Designing a nanobody against the protease Prp

The target is Prp, a ribosomal processing cysteine protease from the bacterium Caldicellulosiruptor. The site is an exposed strand and its neighbouring strand and loops, where leucines lie among charged side chains.

The target sequence: MIEATFLKSRKKGYYKITVKGHSHFAPKGKDIVCSAVSSIVLANVNGCIEILKAEHLLEQKEGYLEFEVLNNNEEVTKGCSLLLQTACLALKEIESQYPKYVKVEVKEDEANI

The starting nanobody: QVQLQESGGGLVQAGDSLRLSCAASGRISSDAAMGWFRQAPGKEREFVAASFKRNFYADSVKGRFTISRNNAKNTVYLQMNSLKPEDTAVYYCVAAESKSLSLTRLDKLVDYWGQGTQVTVSS

Co-folded model of the target and the binder:
């Protein structure tokens, strides 16, 4: 199972994604669920990094990705939030079609403000 | 013009502990990444640990090694517990002034390298 977790806060909007695990939908190289998740996540993460030039933390290895937007100006912060929300919507569609293989969570960093 | 000076290397037996220290001379931002790489004989340099907003570790050392940092002294430490013969290497202190950290690119982002300190773990 792939587990994707997004963090959001009132100040930053969506600012962090953690993706871990494997779908086990099919053998490596033929796993359309794994390929779809990877493509969506990397497209939006790379948009933050290469297009918006966001200051960031990135850790990426087999079966694990963690991306966090750091302290940036308002334009970059809002743009990264938009890209991460877009990734979240797409992953929730995959979760709805493949609920045994993908789980998506959104967590708020701030209590009830 | 930052110089990094490692200390604390040596010869120990498997299962022992060592603590490496690295003092920076010159001006380094408190926000800079500081950390450790190592190079075993005949192998390429590999990432060990970094301190930047939080701590990061290579999988091979996770749970055994702990990085810590004293910004007032411009010093980073590596506590190495449960040492194995595979940990034998020259350990290099590193620093990078980047405002971002990507662990897959960290060796290309390093601005300053120490001279290295030898750690030898005998069985």
């Amino acid at each position: 199972m792939i587990e994707a977790t997004f963090l959001k806060s009132r100040k930053k909007g969506y600012y962090k994604i953690t993706v871990k695990g494997h779908s086990h939908f099919a053998p490596k190289g033929k796993d359309i669920v794994c390929s779809a998740v990877s493509s969506i996540v990397l497209a939006n993460v790379n948009g933050c990094i290469e297009i918006l030039k966001a200051e960031h933390l990135l850790e990426q290895k087999e079966g694990y990705l963690e991306f966090e937007v750091l302290n940036n100006n308002e334009e970059v912060t809002k743009g990264c939030s938009l890209l991460l929300q877009t990734a979240c919507l797409a992953l929730k569609e995959i979760e709805s079609q493949y609920p045994k293989y993908v789980k998506v969570e959104v967590k708020e960093d701030e209590a009830n403000i | 013009q930052v110089q990094l000076q490692e200390s604390g290397g040596g010869l120990v037996q498997a299962g022992d502990s060592l603590r490496l220290s690295c003092a920076a001379s010159g001006r380094i931002s408190s926000d800079a990444a500081m950390g450790w790489f190592r190079q075993a004989p005949g192998k390429e340099r590999e990432f060990v640990a970094a301190s930047f907003k939080r701590n990061f570790y290579a999988d091979s050392v996770k749970g055994r090694f702990t990085i810590s940092r004293n910004n007032a002294k411009n010093t980073v430490y590596l506590q190495m517990n449960s040492l194995k013969p595979e940990d034998t290497a020259v350990y290099y202190c590193v620093a990078a002034e980047s405002k971002s950290l990507s662990l897959t690119r960290l060796d290309k982002l390093v601005d300053y390298w120490g001279q290295g300190t030898q750690v030898t773990v005998s069985s």

Numbering runs sequentially along each chain, not by an antibody scheme. Every structure and outcome here is computed, and none comes from an assay. Each design is compared with its parent, the best binder up to that point.

At the start, the binder's CDR3 loop pairs its backbone with the target strand at His56 and Leu58. CDR2 lays phenylalanines against target leucines and reaches nearby glutamates with an arginine.

The first design has threonine in place of Phe52, isoleucine in place of Phe56 and tryptophan in place of Leu101. The prediction is a loss in affinity. All three original residues rest on target Leu57, and Phe52 also covers Leu70. Shrinking two while enlarging the third may spoil this hydrophobic fit, and no reliable pose emerges.

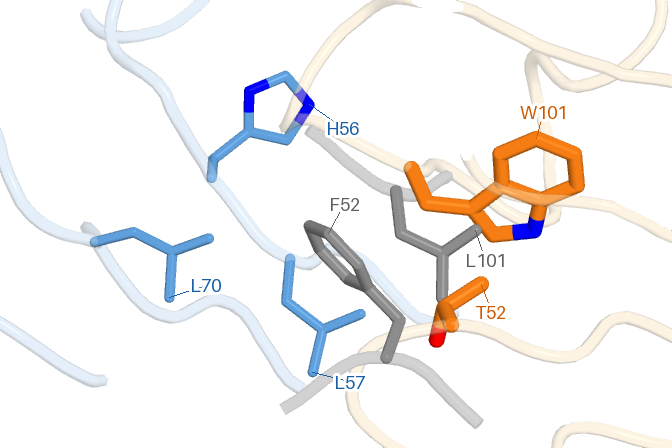
Tryptophan for Leu101 and threonine for Phe52 near target His56, Leu57 and Leu70, with old side chains gray, new ones orange and target residues blue. The close-ups each come from a single predicted structure, whose polar contacts are dashed; the text counts only contacts that most of the models share.

With phenylalanine in place of Arg54, tyrosine in place of Asp59 and isoleucine in place of Lys99, the binder is predicted to stick less well than the parent. Arg54 forms salt bridges with target Glu66 and Glu68, Asp59 pairs with target Lys61, and Lys99 lies against target Glu55. Uncharged replacements probably suit these charged partners poorly.

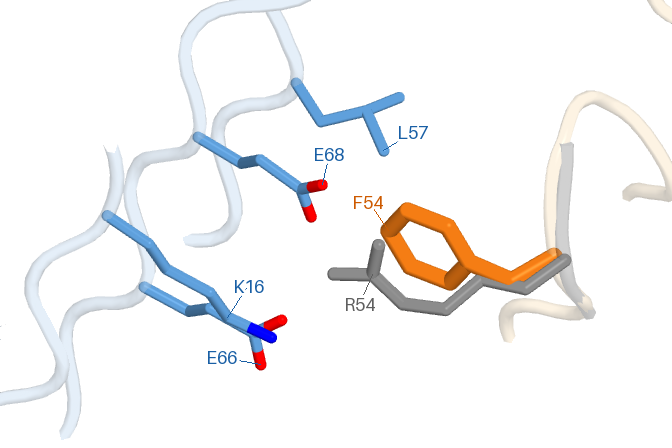
Phenylalanine for Arg54, overlaid on the parent's pose, with target Lys16, Leu57, Glu66 and Glu68.

Predicted binding with glutamate in place of Asp107 is better than the parent's. Neither side chain in this CDR3 position touches the target consistently, so contacts do not explain the gain. This design becomes the parent.

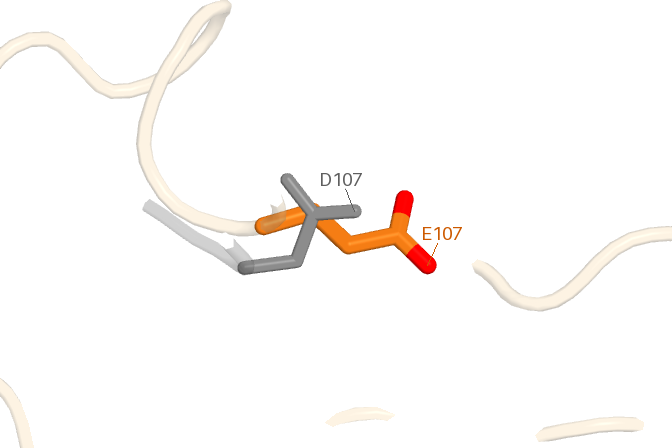
Glutamate for Asp107, with no target residue near enough to draw.

Asparagine in place of Ser100 brings a large loss in predicted affinity. The CDR3 serine sits against target His56 and hydrogen bonds to its backbone. Asparagine is also polar, but its larger amide may not fit so close to the strand.

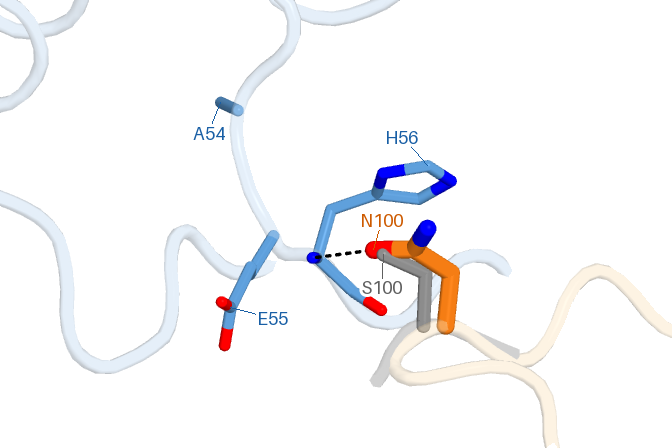
Asparagine for Ser100 beside target Ala54, Glu55 and His56.

The binder bearing tryptophan in place of Lys53, threonine in place of Arg54 and tyrosine in place of Lys99 is expected to stick far worse than the parent. Binder Lys53 only grazes target Leu57 and Leu70, Arg54 pairs with target Glu66, and Lys99 meets target Glu55. Removing positive charges and adding bulky rings could both hurt, and the effects cannot be separated.

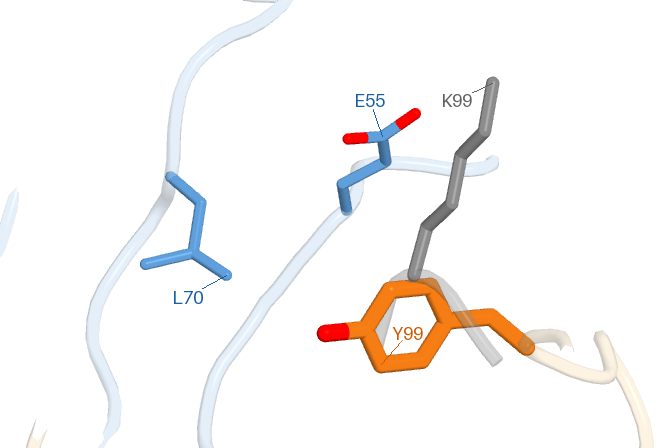
Tyrosine for Lys99, overlaid on the parent's pose, near target Glu55 and Leu70.

Modelled binding with phenylalanine in place of Leu103 is worse than the parent's. The leucine rests on target Glu59 while its backbone hydrogen bonds to target Leu58. A rigid ring may disturb that pairing, though the variant cannot be placed reliably enough to tell.

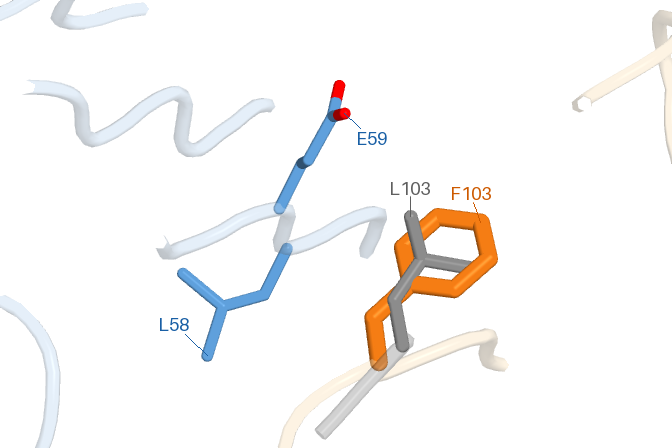
Phenylalanine for Leu103 beside target Leu58 and Glu59.

Valine in place of Ala33, together with isoleucine in place of Leu103, gives a predicted gain in affinity. Isoleucine keeps the leucine's contacts with target Leu58 and Glu59, while position 33 in CDR1 has no lasting contact before or after. The source of the gain is therefore unclear. Both mutations pass into the new parent.

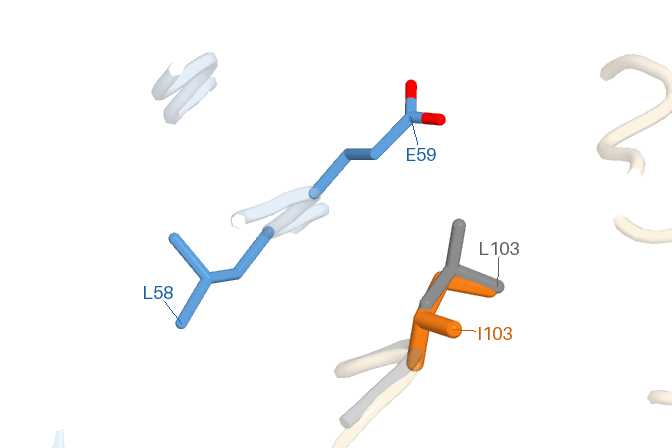
Isoleucine for Leu103 beside target Leu58 and Glu59.

With arginine in place of Lys99, the binder is predicted to stick about as well as the parent. Arginine still lies against target Glu55 and adds a salt bridge to it, and binder Arg54 is no longer close to the like charge of target Lys16. Both changes look helpful, but exposed charge pairs often earn little because water competes for them. The parent keeps its lysine.

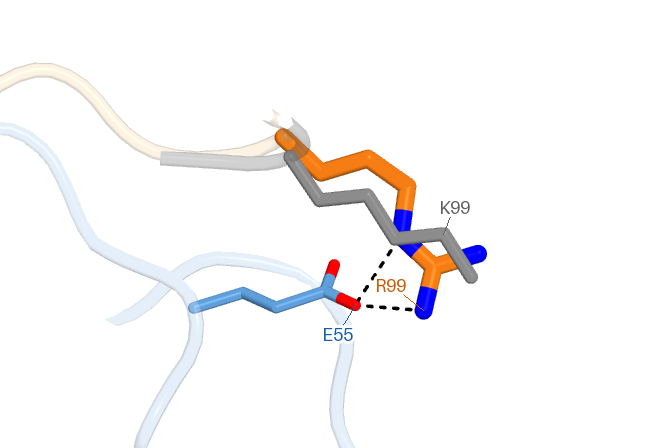
Arginine for Lys99 beside target Glu55.

Computed binding with asparagine in place of Arg54, threonine in place of Ser100 and glutamate in place of Thr104 is far worse than the parent's. Asparagine cannot make the arginine's salt bridges to target Glu66 and Glu68, and threonine adds a methyl group where serine meets target His56. Thr104 only brushes target Gln60, but a glutamate there brings negative charge to an acidic region. Any of these could contribute.

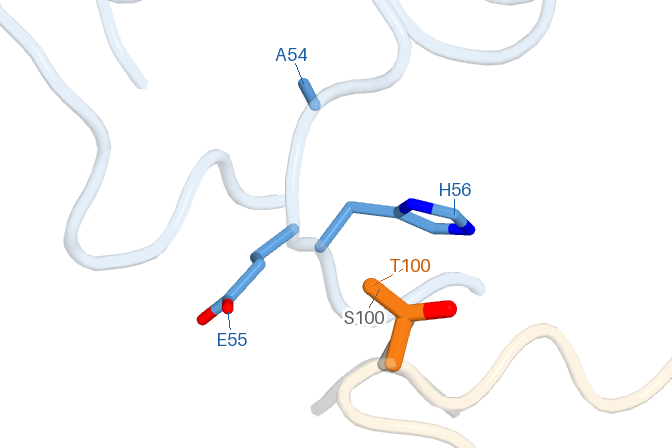
Threonine for Ser100 beside target Ala54, Glu55 and His56.

Lysine in place of Leu101 causes a large drop in predicted affinity. The leucine's backbone hydrogen bonds to target His56 and Leu58, on either side of Leu57. Lysine has the same backbone, so the likely problem is a charged side chain in hydrophobic surroundings.

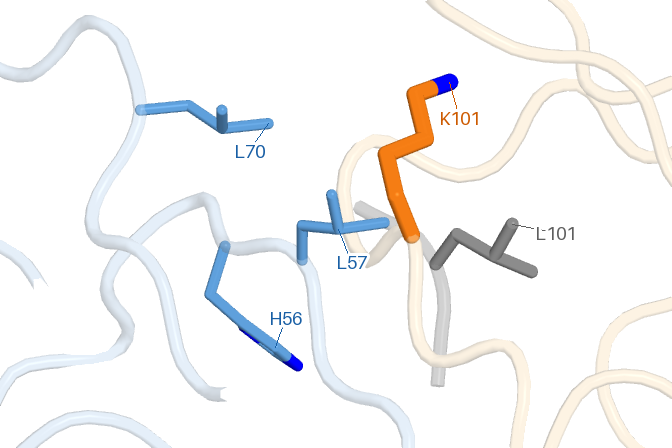
Lysine for Leu101 near target His56, Leu57 and Leu70.

The binder with lysine in place of Arg54 and arginine in place of both Lys99 and Ser100 is expected to stick far worse than the parent. Arginine at 99 is neutral on its own, which directs suspicion to the other two. Lysine may not reproduce the contacts of Arg54 with target Glu66 and Glu68, and arginine is much larger than the serine against target His56.

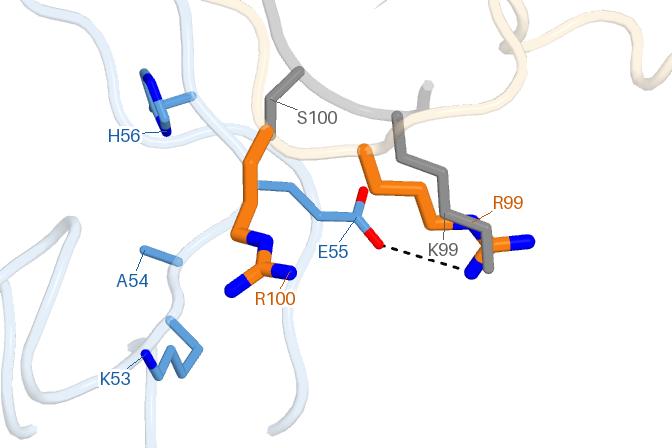
Arginines for Ser100 and Lys99 near target Lys53, Ala54, Glu55 and His56.

Predicted binding with asparagine in place of Asp31, glycine in place of Lys53 and glutamate in place of Arg105 is far better than the parent's. Asp31 in CDR1 has no stable contact, whereas asparagine rests on target Glu55 and hydrogen bonds to it, plausibly helped by shedding a negative charge. Glycine lightly touches target Leu70 and Asn71, which the lysine does not steadily reach. Position 105 gives up a salt bridge with target Glu50.

The pose also shifts. Binder Phe52 leaves target Leu57 for Glu55, Phe56 gains target Leu70, and Lys99 joins the backbone pairing at target His56. Binder Arg54 loses target Glu66, and binder Asp59 no longer rests on target Lys61. No single mutation can take the credit, and all three are carried forward.

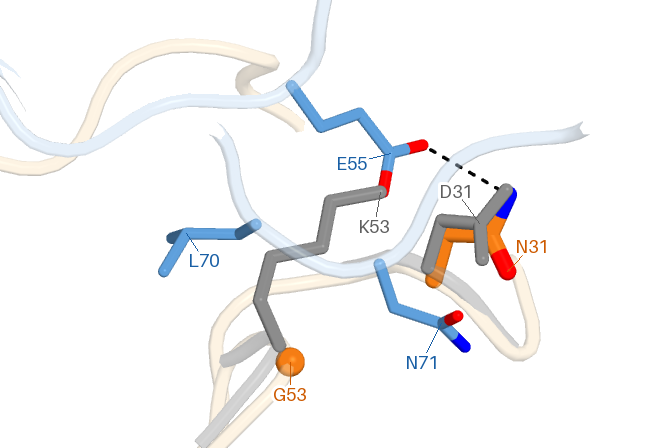
Glycine for Lys53 and asparagine for Asp31, with the earlier binder overlaid on the variant's pose, near target Glu55, Leu70 and Asn71.

Alanine in place of Leu101 gives a large predicted loss in affinity. In this parent the leucine covers target Leu57 while its backbone pairs with the strand. Since lysine also loses here, the position seems to need a side chain that is both nonpolar and large enough.

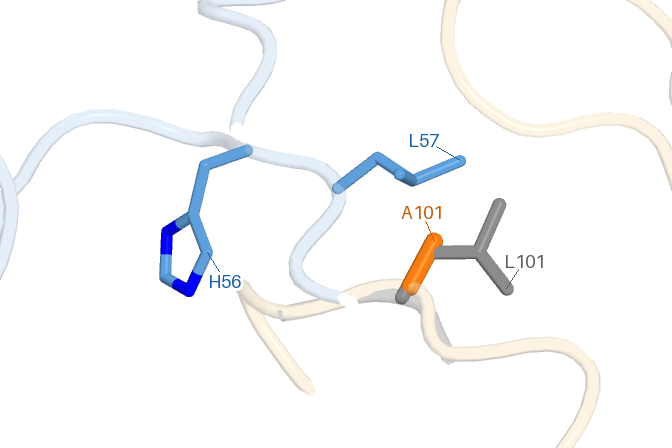
Alanine for Leu101 beside target His56 and Leu57.

With tyrosine in place of Phe52, leucine in place of Arg54 and glutamate in place of Lys99, the binder is predicted to stick far worse than the parent. Tyrosine adds a hydroxyl to the ring lying on target Glu55 and Leu70, and leucine cannot pair with target Glu68. Lys99 hydrogen bonds to the backbone of target Lys53 and rests on Glu55, which would probably repel a glutamate.

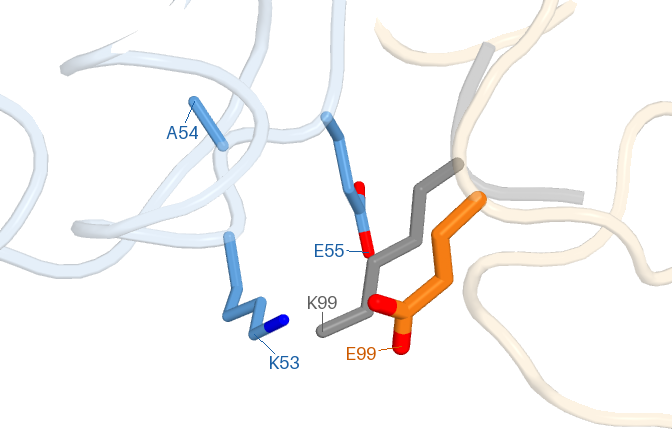
Glutamate for Lys99, overlaid on the parent's pose, near target Lys53, Ala54 and Glu55.

Modelled binding with threonine in place of Arg54 and asparagine in place of Ser100 is far worse than the parent's. Threonine cannot keep the salt bridge to target Glu68, and asparagine may crowd target His56, the serine's hydrogen bond partner. That asparagine alone is very costly in an earlier parent, so we learn little about position 54.

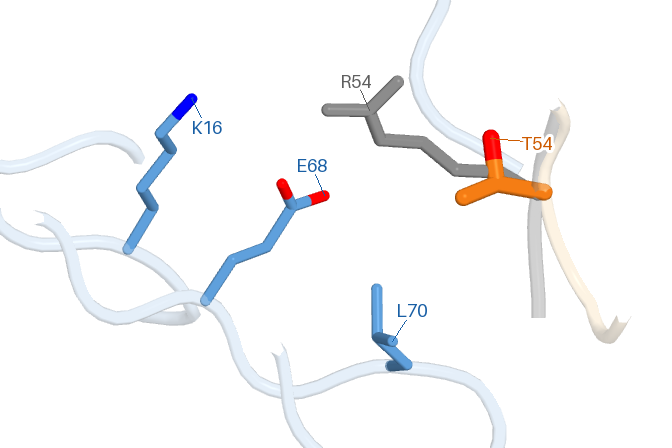
Threonine for Arg54, overlaid on the parent's pose, with target Lys16, Glu68 and Leu70.

Proline in place of Phe52, methionine in place of Phe56 and asparagine in place of Ser102 together give a large loss in computed affinity. Both rings covering target Leu70 are removed, one of which also covers Leu57, and proline may distort CDR2. The serine's hydrogen bond to target Glu59 is at risk too.

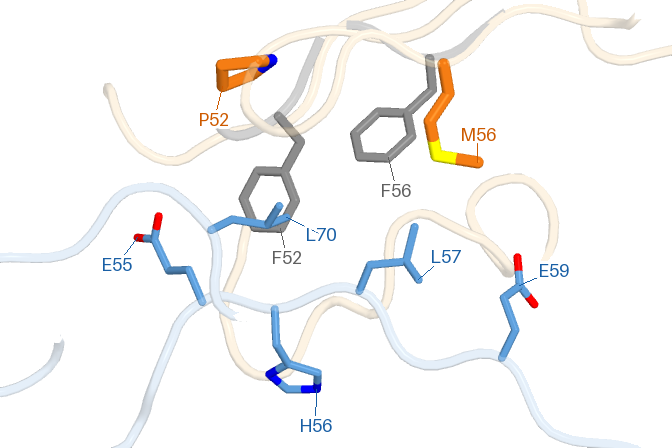
Proline for Phe52 and methionine for Phe56, overlaid on the parent's pose, near target Glu55, His56, Leu57, Glu59 and Leu70.

The binder bearing lysine in place of Thr104 is expected to stick far worse than the parent. Here the threonine hydrogen bonds to target Glu59. Opposite charges might seem a better match, but a long lysine may be unable to reproduce that short contact, and target Lys61 is nearby.

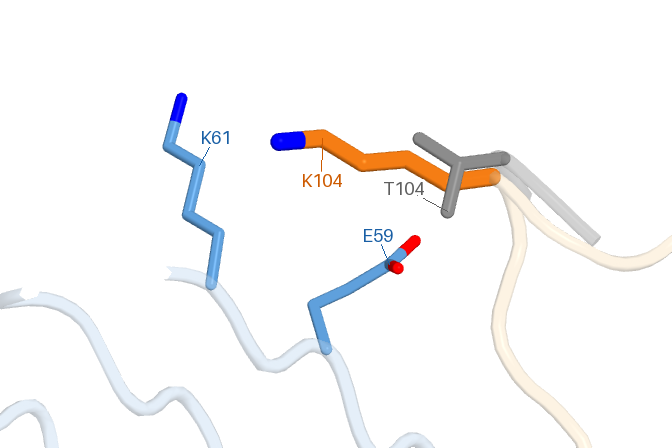
Lysine for Thr104, overlaid on the parent's pose, near target Glu59 and Lys61.

Predicted binding with tyrosine in place of Phe52, aspartate in place of Gly53 and asparagine in place of Ser102 is far worse than the parent's. Aspartate adds bulk and charge where glycine approaches target Leu70 and Asn71. The other mutations alter the ring on target Glu55 and Leu70 and the hydrogen bond to target Glu59. Without a dependable pose, the cause remains open.

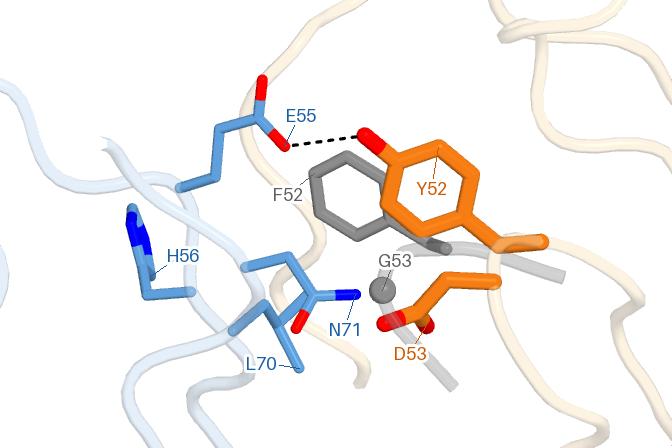
Tyrosine for Phe52 and aspartate for Gly53 near target Glu55, His56, Leu70 and Asn71.

The best design overall carries Asn31, Val33, Gly53, Ile103, Glu105 and Glu107. It is predicted to bind far better than the starting nanobody, with moderate confidence in the modelled interface.

Its sequence: QVQLQESGGGLVQAGDSLRLSCAASGRISSNAVMGWFRQAPGKEREFVAASFGRNFYADSVKGRFTISRNNAKNTVYLQMNSLKPEDTAVYYCVAAESKSLSITELEKLVDYWGQGTQVTVSS

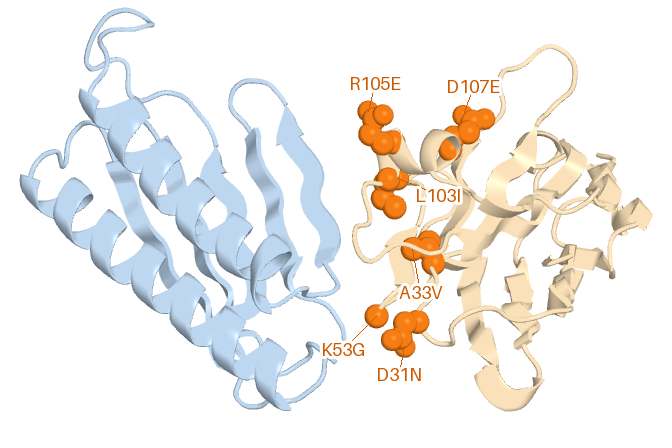
The final complex, with the target pale blue, the binder pale orange and side chains that differ from the start as orange spheres.

For this target, the predictions favor a CDR3 whose backbone pairs with the strand from His56 to Glu59. Single mutations give the clearest guidance: leucine at binder position 101 over target Leu57, a small serine at 100 against target His56, and threonine at 104 beside target Glu59. Position 103 does better with an aliphatic side chain than with phenylalanine, and 99 accepts lysine or arginine beside target Glu55.

With less certainty, because these positions change only in groups, the predictions favor phenylalanines at 52 and 56 over the target leucines, arginine at 54 facing target Glu68, serine at 102 by target Glu59, asparagine at 31 by target Glu55, and glycine at 53. They argue against enlarging Ser100, shrinking or charging Leu101, putting a long charged residue at 104, and stripping the positive charges that face the target's glutamates.